Redesigning a minibinder for a molybdopterin synthase subunit

The target is the sulfur carrier subunit of molybdopterin synthase from Bacteroidota. Its binding site consists of largely hydrophobic strands and neighboring loops, which a 69-residue minibinder meets with its first and third helices. All structures here are computed, so every effect on binding is a prediction rather than a measurement.

Target sequence: MKIQVLFFGSLTDSSLVAEQTMDLVPDTNELKQVLIQQYPGLKMAKFFIAVNQQMVQENTLLKNGDIVALMPPFSGG

Starting binder: NSIREAIIKTAKKLIDQWLAELTPREARRFEREFERIVRSARSRRELHRRLNRLYERVQRFVERKRRAQ

Backbone model:
């Protein structure tokens, strides 16, 4: 089972890729942990998450085929 | 496909947040470039890359205006 991860804006400086297909993880908290292990620069970055184009502010379950977007904060910090 | 559509919709949302700080004339310039990229990109990778570059240009433009005030 797979999910698609999309990186937007300045986050591509940390991920070095714009998109990535990866194995399904249970939820957005686990996804963050996996991505920070792959791209340590994300640990210091602020970002927001959308699942299937809907913003999520709390831990959210993921399912096969979900499209997850990581986005920089509006104010740019 | 659905991934292409997600890229377009997400990039538009992010860019529009910055464009809301601009005059209509300034925003229209970037909106036209957005439309041009969506129409002309030949692959999902090219589309995503060009939209991310546009996002960075819009962000830098707004941030420069903020510093000039």
């Amino acid at each position: 089972m797979k999910i698609q991860v999309l990186f937007f804006g300045s986050l591509t400086d940390s991920s070095l890729v714009a998109e990535q297909t990866m194995d399904l993880v249970p939820d957005t908290n686990e996804l963050k942990q996996v991505l920070i292990q792959q791209y340590p620069g994300l640990k210091m970055a602020k970002f927001f998450i959308a699942v299937n184009q809907q913003m999520v502010q709390e831990n959210t379950l993921l399912k096969n085929g979900d499209i997850v977007a990581l986005m920089p904060p509006f104010s740019g910090g | 496909n659905s991934i292409r559509e997600a890229i377009i919709k997400t990039a538009k949302k992010l860019i529009d947040q910055w464009l809301a700080e601009l005059t209509p004339r300034e925003a229209r310039r970037f909106e036209r470039e957005f439309e041009r990229i969506v129409r002309s990109a030949r692959s999902r990778r090219e589309l995503h890359r060009r939209l991310n570059r546009l996002y960075e240009r819009v962000q830098r433009f707004v941030e420069r205006k903020r510093r000039a005030q």

What does Ile3Val + Lys13Met do to the starting binder? In its first helix, Ile3 touches target Gln4 and Ile67, while Lys13 hydrogen-bonds to the target's Gln53 backbone. The pair is predicted to be neutral and is not kept. Valine retains only the Gln4 contact, and methionine trades the hydrogen bond for contact with target Met71, so gains and losses may cancel.

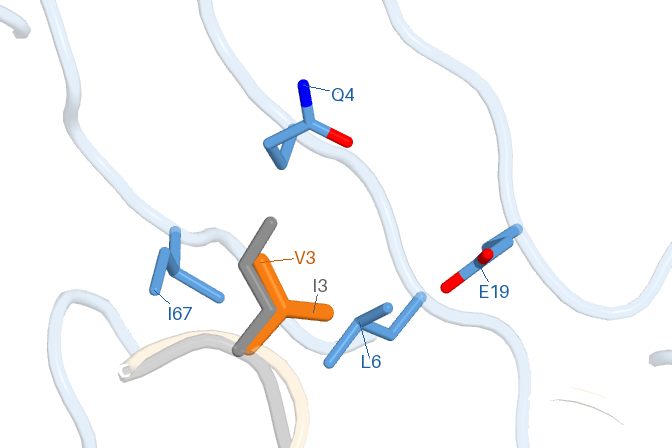
Ile3Val beside target Gln4, Leu6, Glu19 and Ile67, with the old side chain gray, the new orange and target residues blue. In every panel, a dashed line is a polar contact in that particular model; the text follows the consensus of the predictions, so the two can differ.

How does Asn52Leu fare? In the binder's third helix, Asn52 hydrogen-bonds to the target backbone at Phe7 and Gly9 and touches Phe8. Predicted binding is weaker than at the start. Leucine meets target Phe8 and Thr12, but its side chain cannot form hydrogen bonds, probably leaving that backbone unsatisfied.

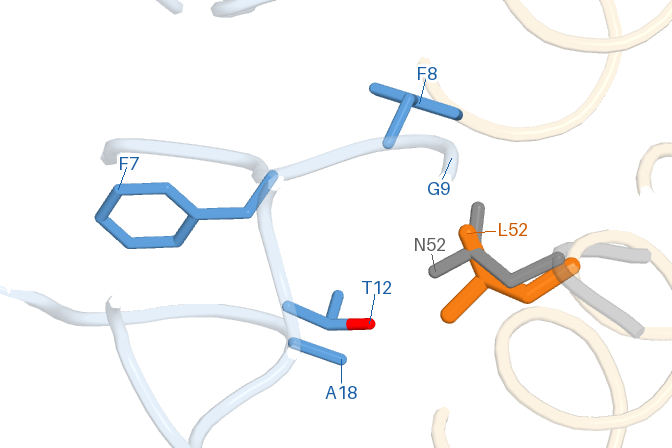
Asn52Leu with target Phe7, Phe8, Gly9 and Thr12.

What happens with Ile7Tyr, where the first helix rests against target Leu6? This change is expected to hurt. Tyrosine adds contact with target Phe8 and bonds to the Phe7 backbone, but binder His48 loses its own bond there, suggesting that the larger ring competes with a neighbor.

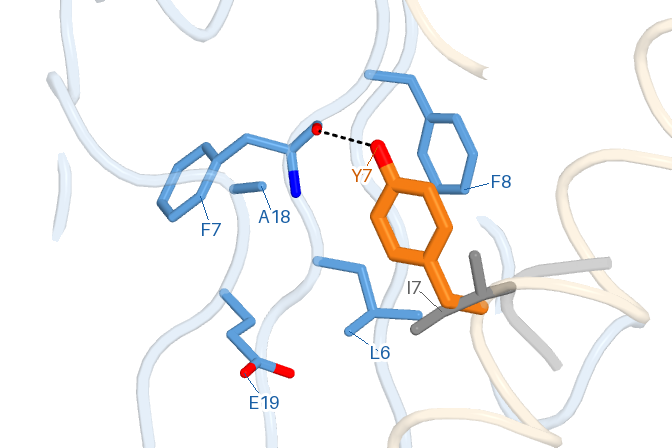
Ile7Tyr near target Leu6, Phe7 and Phe8.

What about Thr10Ile, at a first-helix position touching target Phe8 and Met71? It is predicted to be tolerated without gain, so the starting design stays. Isoleucine keeps both contacts and adds target Gln53, suggesting that threonine's hydroxyl is dispensable here.

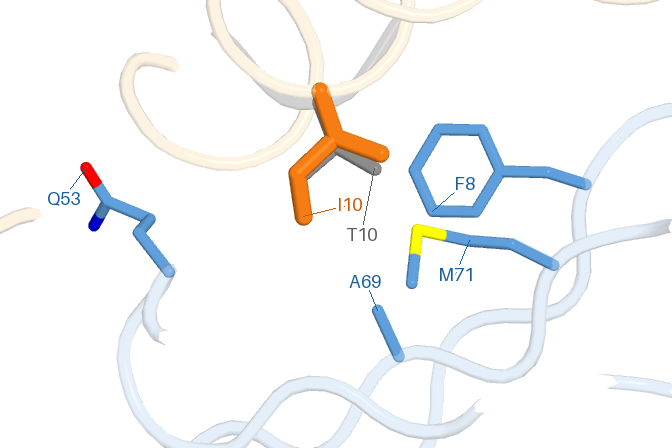
Thr10Ile among target Phe8, Gln53, Ala69 and Met71.

How does Lys13Tyr + Arg66Lys compare? Binder Lys13 bonds to the target's Gln53 backbone, and Arg66, late in the third helix, grazes target Phe74 and Ser75. The pair is predicted to be advantageous and becomes the best design so far, on which further changes are made. Tyrosine has no lasting target contact and lysine only skims target Gly76 and Gly77, so the contacts do not explain the gain, and neither change can be credited alone.

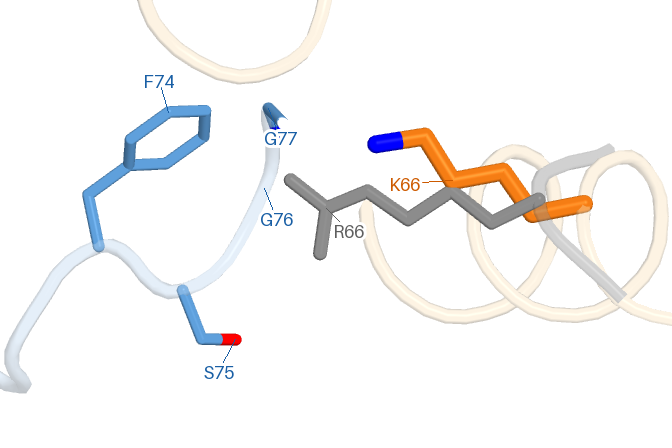
Arg66Lys beside target Phe74, Ser75, Gly76 and Gly77.

What follows from Ala6Gly + Ala11Val in the first helix? Ala6 sits against target Gln53 and Ile67, while Ala11 scarcely reaches target Phe8. This design is expected to be a much weaker binder. Valine engages Phe8, but glycine nearly loses both partners and binder Leu14 leaves Phe8. Glycine may loosen the helix, or branched valine may fit poorly.

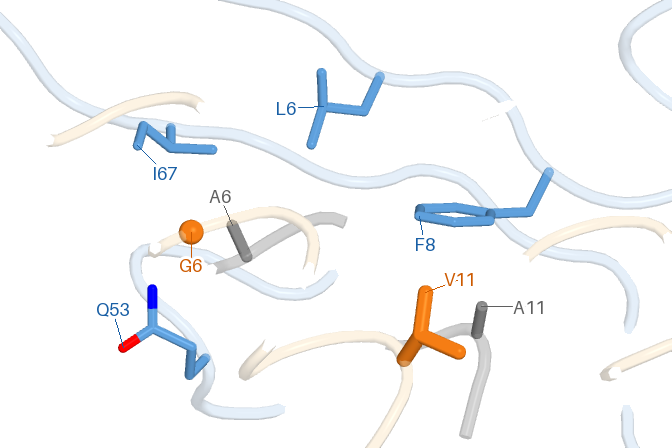
Ala6Gly + Ala11Val with target Leu6, Phe8, Gln53 and Ile67.

What is the effect of Ile3Ser + Tyr55Ser? Binder Ile3 contacts target Gln4 and Ile67, and Tyr55, in the third helix, lies over target Gly9 and Pro72. The combination is predicted to be very damaging. Ser3 hydrogen-bonds to Gln4, but Ser55 hardly reaches Gly9, and the binder shifts. Two small polar side chains probably give up too much nonpolar contact.

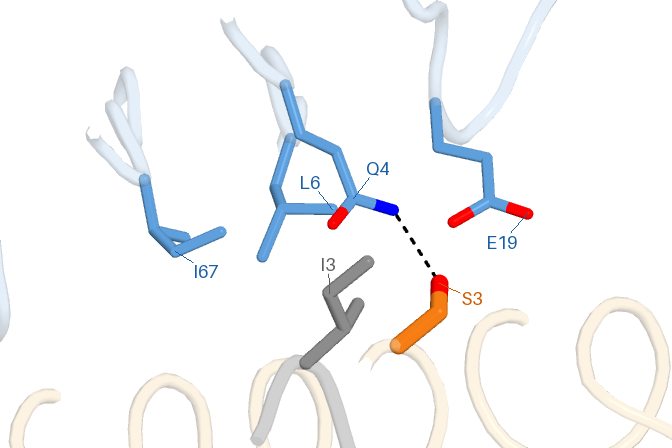
Ile3Ser near target Gln4, Leu6, Glu19 and Ile67.

How does the binder respond to Leu14Val, where its first helix meets target Phe8 and Met71? Predicted binding is far weaker. Valine still touches both, but the binder moves and its Thr10 loses Met71. The shorter side chain may keep its partners only by pulling the helix out of position.

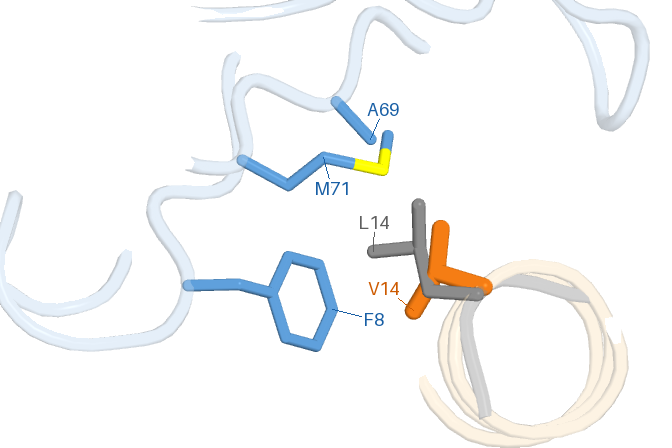
Leu14Val with target Phe8, Ala69 and Met71, the old binder overlaid on the new pose.

What does Gln17Trp bring? This first-helix glutamine leans on target Phe74. The change is predicted to be strongly deleterious. Tryptophan contacts target Phe48 and Met55 instead, while binder Glu21 loses Phe74 and binder Tyr55 loses target Pro72. The bulky ring seems to reach a new patch at the expense of the existing loop contacts.

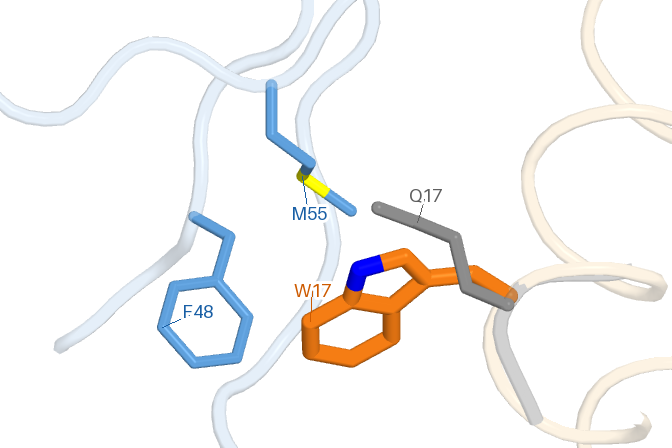
Gln17Trp with target Phe48 and Met55, the old binder overlaid on the new pose.

Where does His48Leu lead? From the third helix, His48 touches target Leu6, Phe8 and Ala18 and hydrogen-bonds to the Phe7 backbone. The result is expected to be a weaker binder. Leucine contacts only target Ala18 and Glu19, and the binder shifts, plausibly because the polar ring no longer anchors it to the strand.

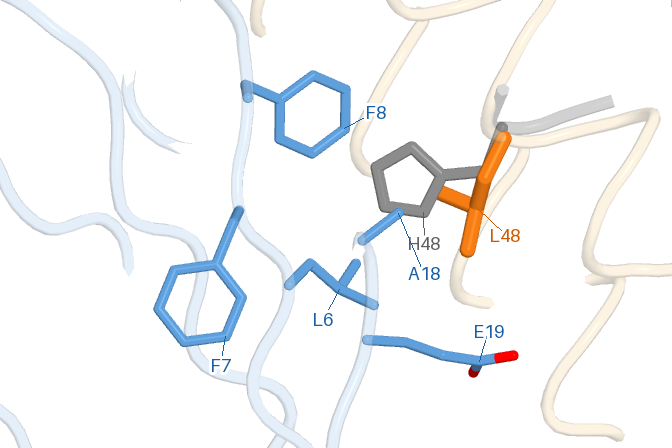
His48Leu among target Leu6, Phe7, Phe8, Ala18 and Glu19.

And Ala6Arg, at the binder alanine beside target Gln53 and Ile67? It is expected to hurt greatly. Arginine keeps Ile67 and bonds to the target's Gly65 backbone, yet the binder is displaced and its Ile3 loses target Gln4 and Ile67. There is probably too little room for so long a side chain.

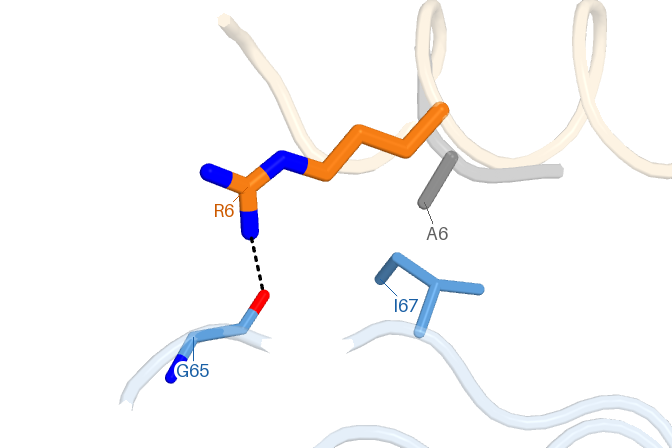
Ala6Arg with target Gly65 and Ile67, the old binder overlaid on the new pose.

What comes of Arg44Lys, where the third helix forms a salt bridge with target Glu19? Predicted binding is much weaker. Lysine preserves the bridge, although binder Ile3, Ala6 and Glu21 lose contacts elsewhere. Arginine's broad charged group may set a better geometry, but the local contacts do not explain so large a drop.

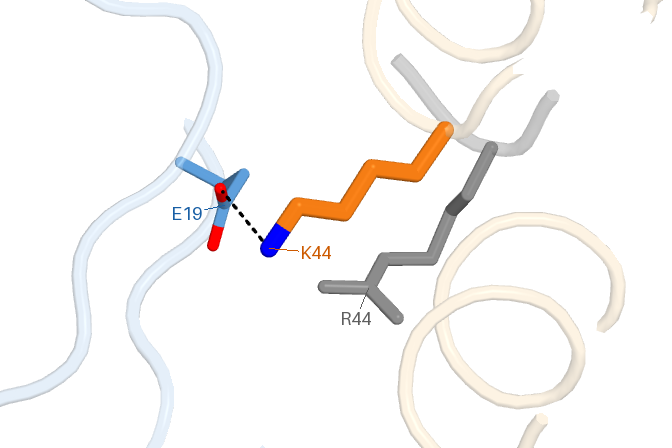
Arg44Lys opposite target Glu19.

How does Arg44Ala + His48Met turn out? Binder Arg44 pairs with target Glu19, and His48 holds the target's Phe7 backbone while touching Leu6, Phe8 and Ala18. Together the changes are predicted to be highly damaging. Alanine makes no stable contact, methionine keeps only Phe8 and Ala18, and the binder moves, likely because both polar anchors are gone.

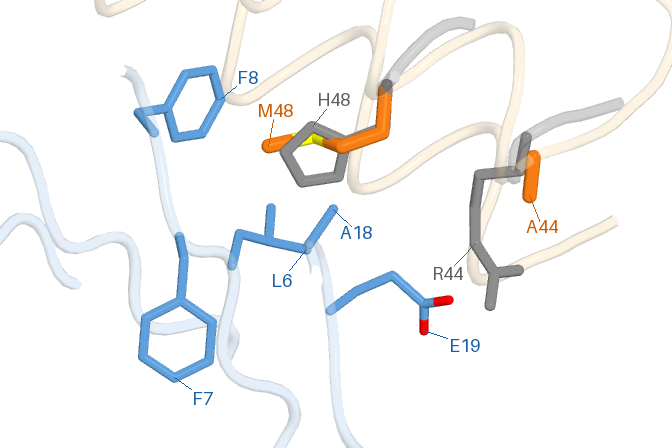
Arg44Ala + His48Met with target Leu6, Phe7, Phe8, Ala18 and Glu19.

What happens with Ala11Leu, at the first-helix alanine that just brushes target Phe8? It is predicted to be highly beneficial and joins Lys13Tyr + Arg66Lys in the best design so far. Leucine settles against Phe8. Covering that ring with a helix-friendly hydrophobic side chain apparently outweighs losses elsewhere, including binder Asn52's bond to the target's Phe7 backbone.

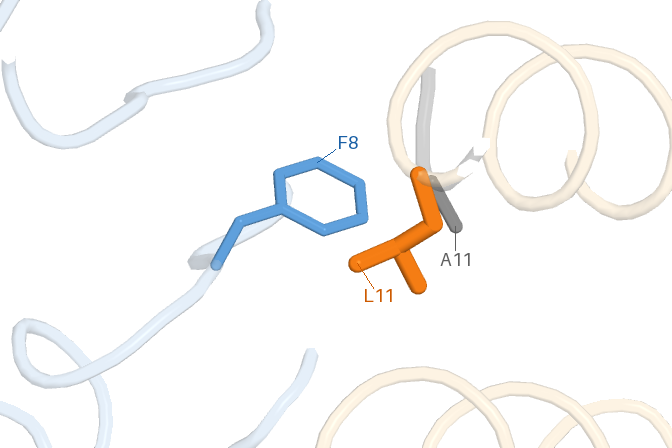
Ala11Leu beside target Phe8.

What does Thr10Ile + Val58Ala do? Binder Thr10 touches target Phe8 and Met71, whereas Val58, in the third helix, has no consistent target partner. The pair is predicted to be deleterious. Isoleucine keeps both contacts and alanine gains none, leaving the result unexplained at the interface. Since Thr10Ile alone is predicted to be neutral in the starting design, Val58 may support the binder's fold, or isoleucine may suit the updated binder less well.

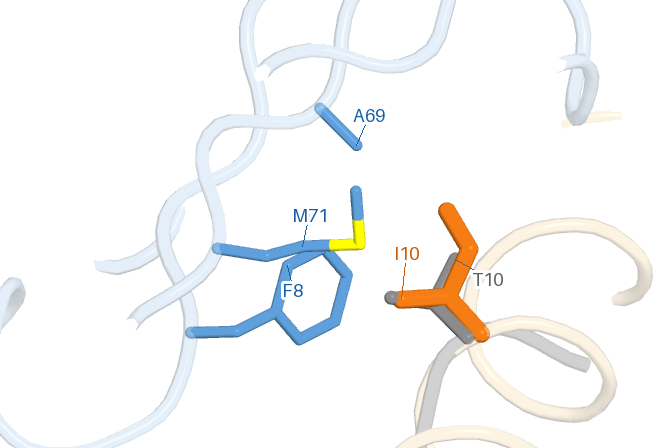
Thr10Ile near target Phe8, Ala69 and Met71.

How does Ala6Gly + Leu11Phe fare? Binder Ala6 now only grazes target Leu6, Gln53 and Ile67, and Leu11 lies against target Phe8. This is expected to be a far weaker binder. Phenylalanine still meets Phe8, glycine merely skims Gln53, and binder Ile3 loses target Gln4. Both designs containing Gly6 fare badly, which suggests a loosened helix, though each also alters position 11.

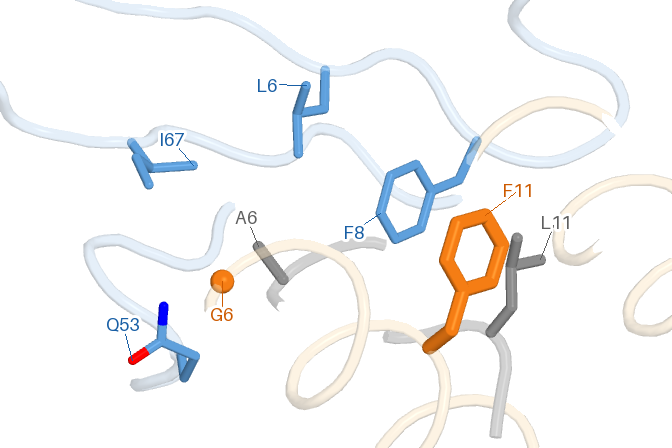
Ala6Gly + Leu11Phe with target Leu6, Phe8, Gln53 and Ile67.

Which design is best overall? It carries Ala11Leu + Lys13Tyr + Arg66Lys, and its predicted binding is far stronger than the starting design's.

Final binder: NSIREAIIKTLKYLIDQWLAELTPREARRFEREFERIVRSARSRRELHRRLNRLYERVQRFVERKKRAQ

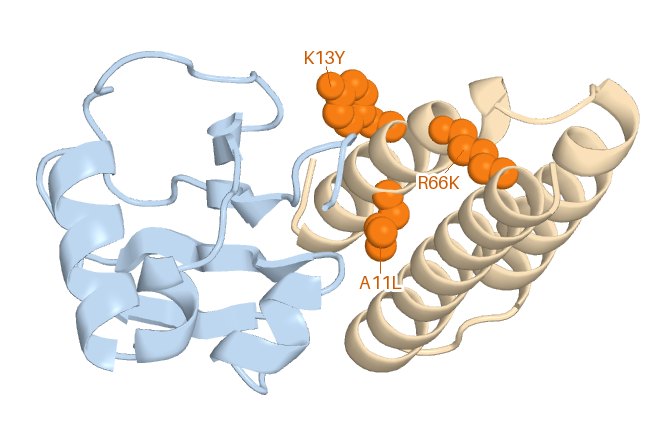
The final complex, with the target pale blue, the binder pale orange and side chains that differ from the start as orange spheres.

What does this target want from a binder? The predictions favor hydrophobic cover over target Phe8 and Met71, supplied by leucines at binder positions 11 and 14 alongside Thr10. Around this center they favor precise polar partners: binder His48 and Asn52 for the target backbone at Phe7 and Gly9, and arginine specifically at position 44 for target Glu19. At the edges, binder Ile3 meets target Gln4 and Leu6, Lys9 bonds to target Gln53, Gln17 and Trp18 touch target Phe74, and Tyr55 covers target Gly9 and Pro72. Binder Tyr13 and Lys66 are favored as a pair, for unclear reasons.

The predictions argue against bulkier side chains at binder positions 6, 7 and 17, shortening Leu14, and swapping backbone-bonding residues for hydrophobic ones. On the less certain evidence of paired changes, they also favor keeping Ala6, Ile3, Tyr55 and Val58 over smaller replacements.